User: A tyrosine on one strand of TusB, a sulfur relay protein from Vibrio, touches two phenylalanines of this nanobody. What holds the pair together?

Target: MLHIIKTIDAIEDSLLFSHLDDQFILVEDAVYGLISQKVLNGPIKDHLDHCYALAQDVQARGLDVQSIFKSQLVDFDAFVGLTEMHIQTMTWE

Starting nanobody: QVQLQESGGGLVQAGGSLRLSCAASGNRSGILPVGWYRQAPGKEREFVAAIFFKDSTDYADSVKGRFTISRDNAKNTVYLQMNSLKPEDTAVYYCASGFGTYWGQGTQVTVSS

Backbone model:
């Protein structure tokens, strides 16, 4: 399952309902979590290697690309590809 | 959580080649987004190359055309092929994942003139 997370506050609920092979994408205001050590060291920490962020939302908010690991940024085309890898998607807000 | 280990660094003459490896353990998805970074003495760590979901790639301008990143998902390993090496490529090379939460210990690359 792919979890689409729209807010920082929704991160914990998405993790609670996740299974071993699930992946995550941070979109909209959830991308602010990437510049918060409290968020990065919180419950999401063990999932960050299978977590992505929508590049357009990072750029729209002026977040420092050097402080955000580039290989986990996805554009819209890559986001569509990520959704196609999963039988189901779930959105959290 | 993932653990990362680099290998393949060493001493090479200018114009030579090296291949770095980043081996991952504990990877849940089988697809590991990885970037290579390097740090020269007295300088800040800088981006070198990244491999994305679906194997698309990005490179720093200073290494484009000389370095090639690739991935073998069956081995959970990411490679950095470094050709036409220059003295300015001398640095400790790190692989990283998880938005910079997971880093390897680094491997030294030294390019002599």
């Amino acid at each position: 399952m792919l979890h689409i997370i729209k807010t920082i506050d929704a991160i914990e609920d998405s993790l609670l309902f996740s299974h071993l092979d699930d992946q995550f994408i941070l979109v909209e205001d959830a991308v602010y979590g990437l510049i918060s050590q409290k968020v990065l060291n919180g419950p999401i920490k063990d999932h960050l290697d299978h977590c992505y962020a929508l590049a357009q939302d990072v750029q729209a908010r002026g977040l420092d690309v050097q402080s955000i690991f580039k290989s986990q940024l996805v554009d819209f085309d890559a986001f569509v590809g990520l959704t196609e890898m999963h039988i189901q998607t779930m959105t959290w807000e | 959580q993932v653990q990362l280990q680099e290998s393949g660094g060493g001493l090479v003459q200018a114009g030579g080649s090296l291949r770095l490896s980043c081996a991952a353990s504990g990877n849940r998805s089988g697809i590991l987004p990885v970037g290579w970074y390097r740090q020269a003495p007295g300088k800040e760590r800088e981006f070198v190359a990244a491999i994305f979901f679906k194997d698309s790639t990005d490179y720093a301008d200073s290494v484009k055309g000389r370095f090639t990143i690739s991935r073998d998902n069956a081995k959970n390993t990411v490679y950095l092929q470094m050709n036409s090496l220059k003295p300015e490529d001398t640095a400790v090379y790190y692989c990283a994942s998880g938005f910079g939460t997971y880093w390897g210990q680094g491997t030294q690359v030294t390019v002599s003139s």

Advisor: The binder's Phe99, in CDR3, sits in a largely hydrophobic pocket beside that target residue, Tyr52. The binder's Phe53, in CDR2, lies against the same tyrosine and a neighboring helix. All structures and outcomes here are computed by prediction, not measured. Numbering runs sequentially along each chain, without an antibody scheme.

User: Is binding worse or better with F52N and S97T in the nanobody?

Advisor: Better, by prediction, making this candidate the best design so far. Binder position 52 leaves the target's Lys70 and only grazes Ser71, while Thr97 in CDR3 stays peripheral. The binder's Pro33 gains target Tyr52, though its Ile31 loses Met85. Removing a ring from polar surroundings may help, but neither replacement is isolated.

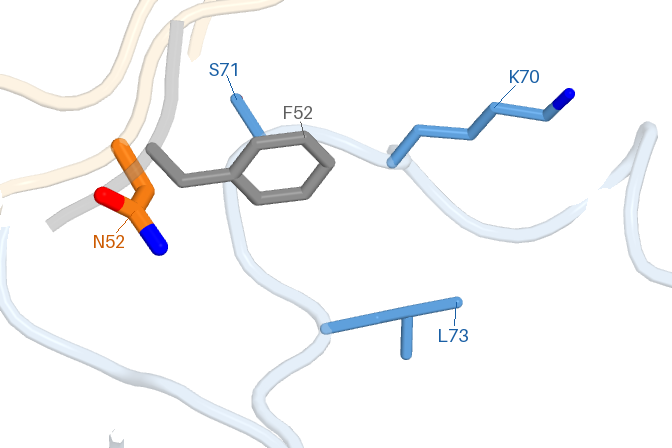
F52N beside the target's Lys70 and Ser71, with the old side chain gray, the new one orange and target residues blue. The close-ups each come from a single predicted structure, whose polar contacts are dashed; a bond that most other predictions lack is treated as absent in the text.

User: Is that design improved by R28I and F53D?

Advisor: It appears not; predicted binding is far worse, with no reliable pose. Arg28, in CDR1, lay against the target's Leu20, and Phe53 covered its Tyr52, Val74, Leu82 and Met85. Aspartate probably suits that greasy patch poorly.

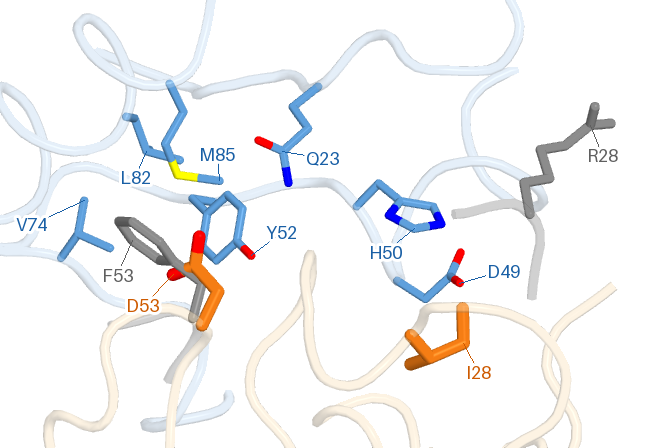
F53D and R28I laid onto the earlier pose, near target His50, Tyr52, Leu82 and Met85.

User: Estimate whether F99T with Y102N improves, impairs or maintains binding.

Advisor: It likely impairs it severely, leaving no dependable placement. Phe99 filled the pocket at the target's Leu34, Cys51, Tyr52 and Ala53, and Tyr102 hydrogen-bonded to its Lys45 backbone. Small polar side chains presumably cannot span those spaces.

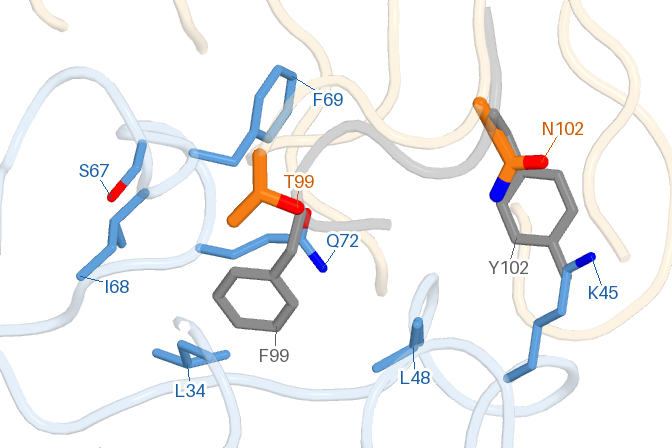
F99T and Y102N laid onto the earlier pose, near target Leu34, Lys45 and Phe69.

User: Worse or better with L32E and F99L?

Advisor: Far worse in the prediction, again without a trustworthy pose. Leu32, in CDR1, rested on the target's Asp49, which could repel glutamate. Leucine also offers the pocket less surface than Phe99.

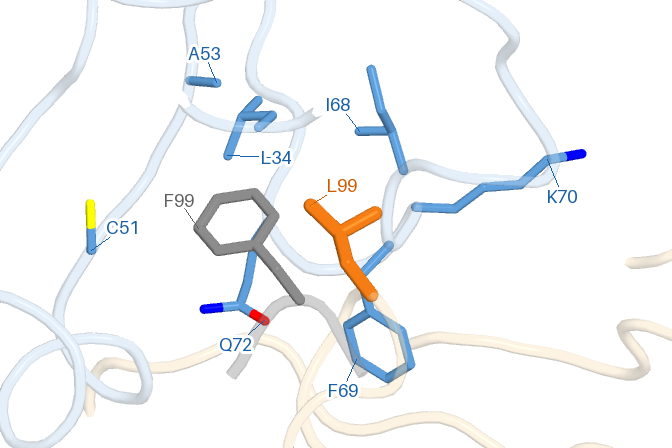
F99L laid onto the earlier pose, near target Leu34, Cys51 and Phe69.

User: Do R28I and V34M improve the binder?

Advisor: Apparently not; modelled binding worsens. Ile28 loses the target's Leu20 and only brushes Asp49, perhaps lacking arginine's reach. Met34, like the valine, hardly meets target Ser71, and the binder's Phe53 loses Gly81.

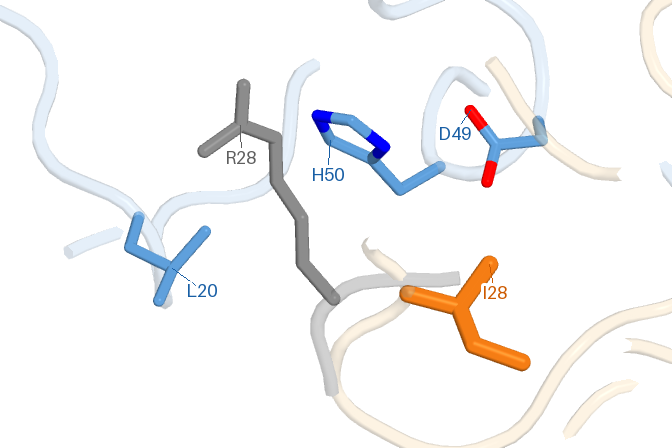
R28I near the target's Leu20, Asp49 and His50.

User: What is the estimate for S29I with T97I?

Advisor: It likely impairs binding greatly. Binder position 29 makes no consistent contact either way. Position 97 leaves the edge of the target's Asp49, Phe69 and Gln72 for Met85, but the whole pose differs, so that contact explains little.

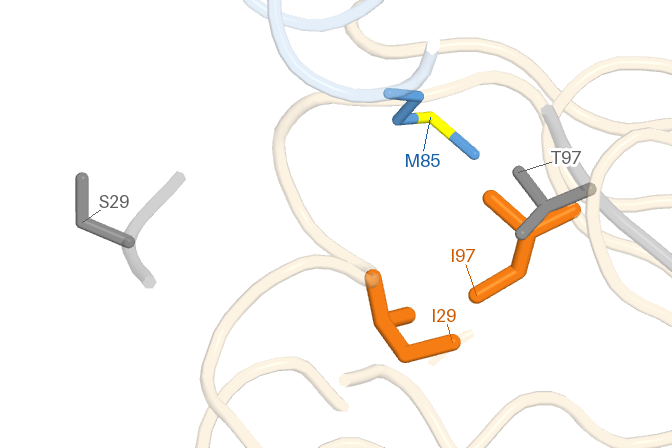
T97I and S29I with target Met85, the old binder laid onto the new pose.

User: Is binding worse or better with A50S and N52D?

Advisor: Better, as computed, and this candidate becomes the best design so far. In CDR2, Ser50 keeps the target's Ser71 but loses Lys70, while Asp52 sits more firmly against Ser71 than asparagine did. Small polar groups plausibly suit this loop, though either replacement could be responsible.

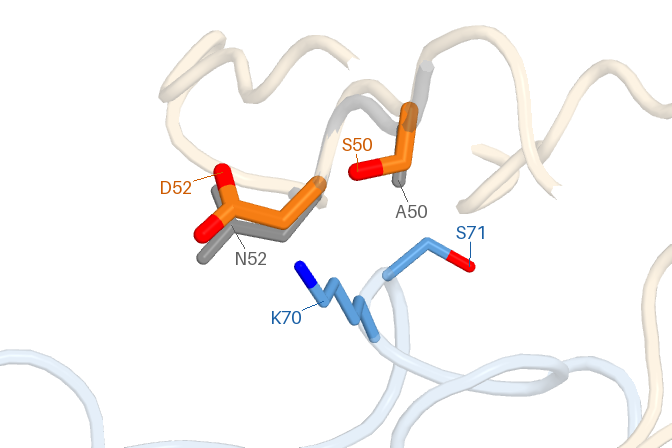
A50S and N52D beside the target's Lys70 and Ser71.

User: Is this new design improved by G98D and G100P?

Advisor: It appears not; expected binding falls sharply and no pose is convincing. Gly98 made a backbone hydrogen bond to the target's Gln72, and Gly100 skimmed its Ile68 and Phe69. These glycines may provide the room and backbone angles that seat Phe99 between them.

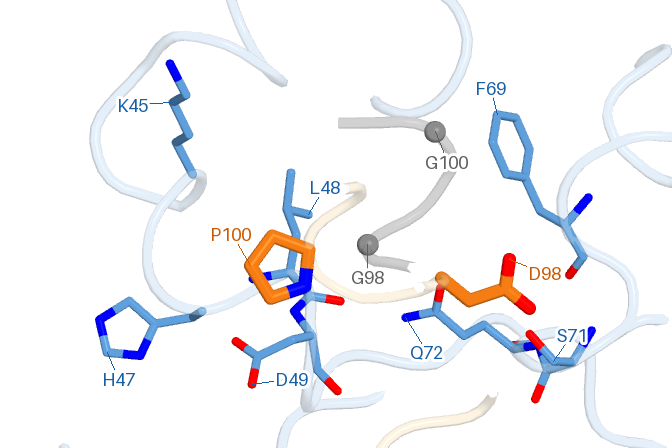
G98D and G100P laid onto the earlier pose, near target Asp49, Phe69 and Gln72.

User: Estimate the effect of R28V with F99W.

Advisor: Binding likely suffers badly, and the binder finds no reliable position. Arg28 had reached the target's Leu20 and His50, a long way for valine. Tryptophan may be too large for the pocket Phe99 occupied.

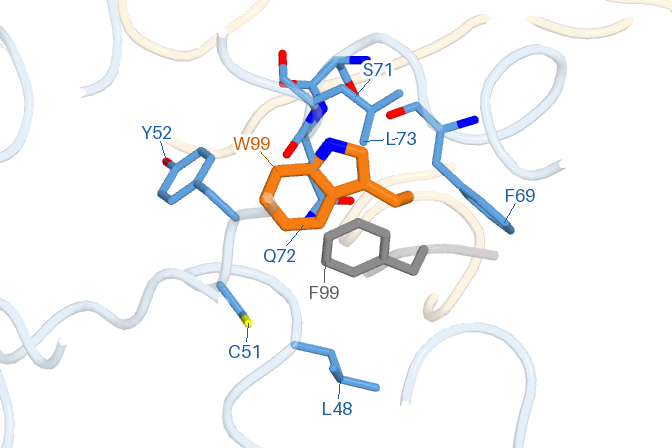
F99W laid onto the earlier pose, near target Cys51, Tyr52 and Phe69.

User: Worse or better with S29N and F99L?

Advisor: Far worse, by prediction. Asn29 grazes the target's Gln23 and His50 just as serine did. Leu99 keeps the backbone bond to target Gln72 but loses Tyr52 and Ala53, suggesting that it underfills the pocket.

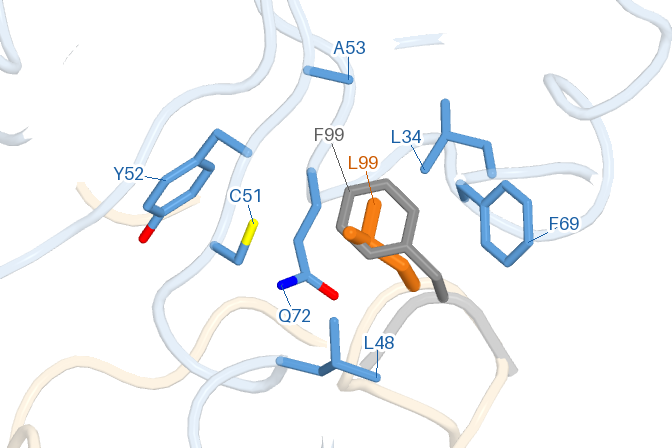
F99L among the target's Leu34, Tyr52, Ala53 and Gln72.

User: Is the binder improved by D52N and T97S?

Advisor: It seems not; predicted binding weakens. The replaced residues' own contacts change little and don't explain it. Elsewhere, the binder's Pro33 and Lys54 lose target Tyr52 and Ala78 respectively, although Arg28 gains a backbone bond to target Asp49.

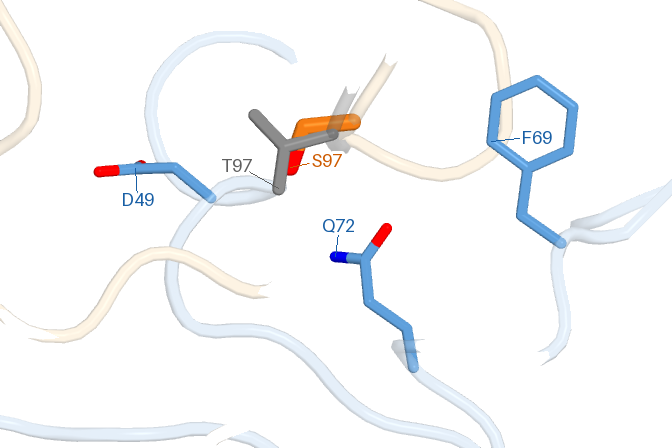
T97S near the target's Asp49, Phe69 and Gln72.

User: Estimate what R28P and T101N do.

Advisor: They likely impair binding. Pro28 gives up the target's Leu20 and His50. Asn101, in CDR3, keeps target Leu48 but loses Lys45, perhaps for want of threonine's methyl group.

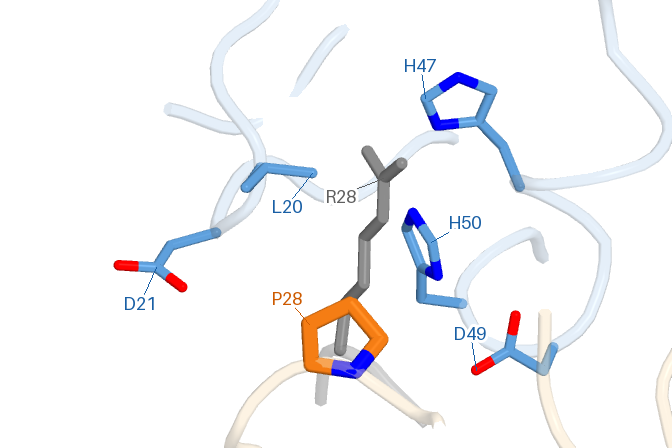
R28P near the target's Leu20, Asp49 and His50.

User: Is binding worse or better with R28T and T97S?

Advisor: Much worse in the model. Thr28 also falls short of the target's Leu20 and His50, while Ser97 stays marginal. The binder's Tyr102 gains target Leu48 and Asp49, but Pro33 again loses Tyr52. That loss accompanies both T97S candidates, so threonine may help position the loops.

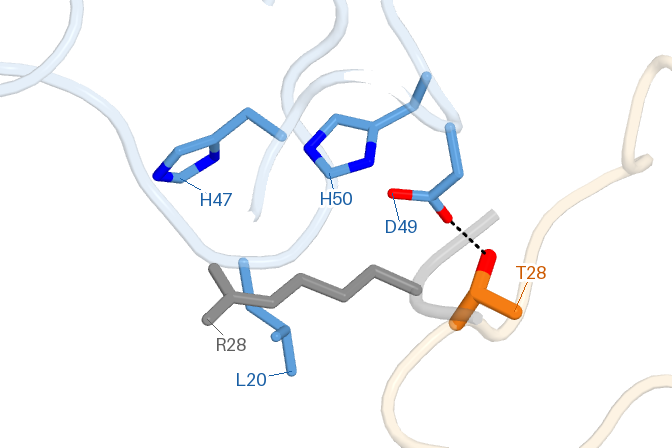
R28T near the target's Leu20, His47 and His50.

User: Do V34W and F53Y improve it?

Advisor: It appears not; computed binding drops steeply. Trp34 still scarcely touches the target's Ser71. Tyr53 adds hydrogen bonds to the target backbone at Ala78 and Leu82 but loses Val74. Its hydroxyl may displace the ring, or tryptophan may crowd the nanobody itself.

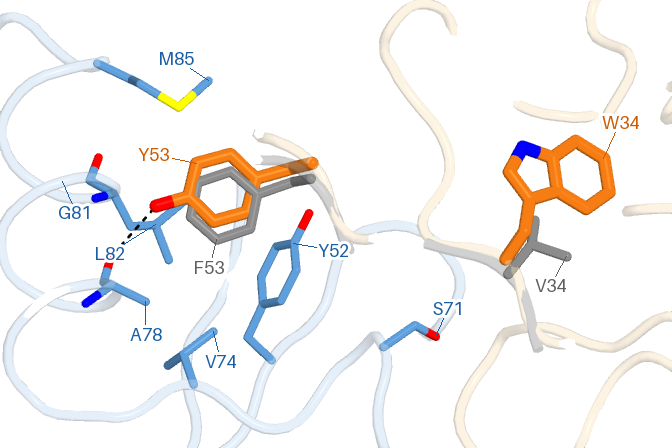
F53Y and V34W with the target's Ser71, Val74, Ala78 and Leu82.

User: And the estimate for T97I with Y102W?

Advisor: It likely impairs binding. Ile97 settles against the target's Asp49, which the binder's Leu32 loses. Trp102 rests on target Lys45 without tyrosine's hydrogen bond to the backbone. Nonpolar bulk may be a poor trade among these charged residues.

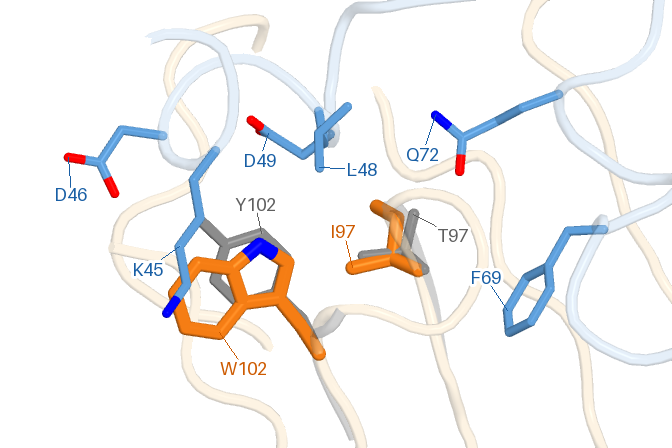
Y102W and T97I near the target's Lys45, Asp49 and Gln72.

User: Worse or better with L32D and F53L?

Advisor: Predicted to be far worse. Asp32 puts a negative charge beside the target's Asp49, where leucine had packed. Leu53 keeps target Tyr52 and Leu82 but loses Val74, Ala78 and Met85. Repulsion and thinner coverage could both contribute.

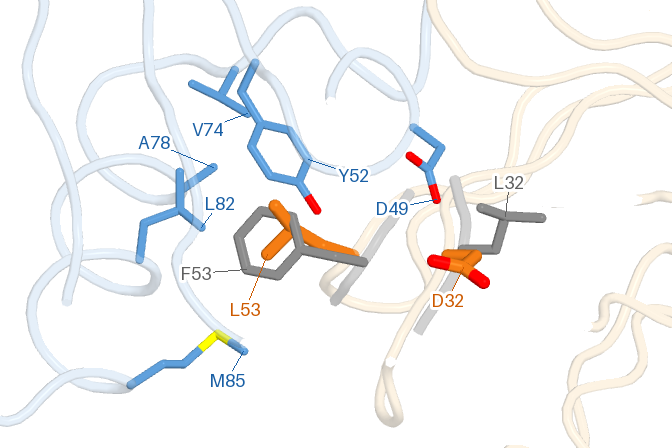
F53L and L32D with the target's Asp49, Tyr52, Leu82 and Met85.

User: Is the binder improved by N27L and T101V?

Advisor: Apparently not; predicted binding hardly changes, so neither is kept. Position 27, in CDR1, only brushes the target's Asp49 either way. Val101 retains target Lys45 and Leu48 and adds Leu40, while the binder's Leu32 loses Asp49. Threonine's shape may matter more here than its hydroxyl.

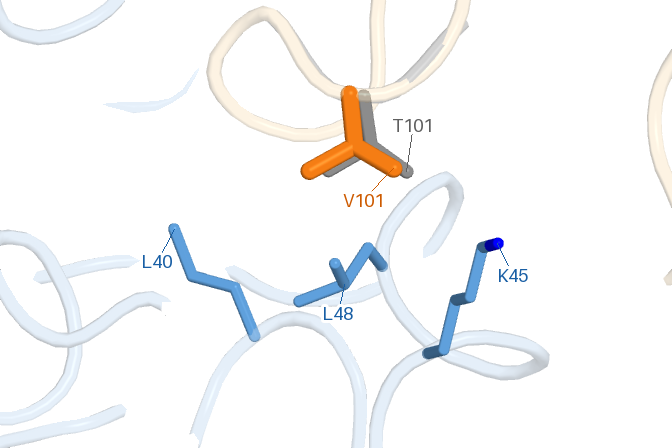
T101V beside the target's Leu40, Lys45 and Leu48.

User: Estimate whether D52P with D58E improves, impairs or maintains binding.

Advisor: It likely maintains it, and the best design so far stays. Pro52 still meets the target's Ser71 and adds a backbone bond to target Tyr52, while Glu58 preserves the salt bridge to Lys70. Small gains and losses elsewhere may cancel. A charge at binder position 52 seems dispensable.

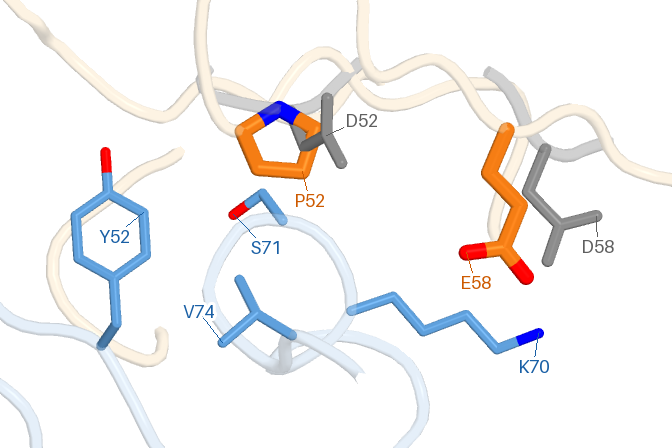
D52P and D58E with the target's Tyr52, Lys70 and Ser71.

User: Which design is best overall?

Advisor: The one carrying A50S, F52D and S97T. It is predicted to bind far better than the start, with moderate confidence in the interface.

Final nanobody: QVQLQESGGGLVQAGGSLRLSCAASGNRSGILPVGWYRQAPGKEREFVASIDFKDSTDYADSVKGRFTISRDNAKNTVYLQMNSLKPEDTAVYYCATGFGTYWGQGTQVTVSS

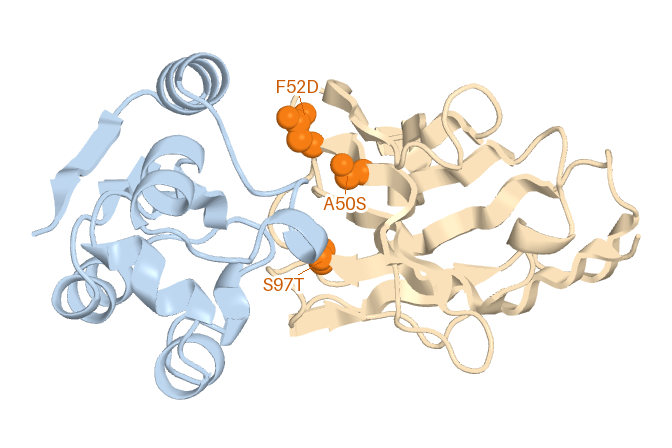
The final complex, target pale blue and binder pale orange, with side chains that differ from the start as orange spheres.

User: What does this target want from a binder?

Advisor: The predictions favor phenylalanines at binder positions 99 and 53, on the two hydrophobic patches beside the target's Tyr52, with glycines flanking Phe99 and backbone bonds to target Gln72. Around them, they favor long Arg28 reaching target Leu20 and His50, an acid at 58 for target Lys70, and Tyr102 bonding to the target's Lys45 backbone. Compact residues suit binder positions 50 and 52, threonine suits 97, and threonine or valine suits 101.

They disfavor resizing either phenylalanine, shortening Arg28, enlarging Val34, or putting an acid at 32 beside the target's Asp49. Since the replacements all came in pairs, each single-position preference remains an inference.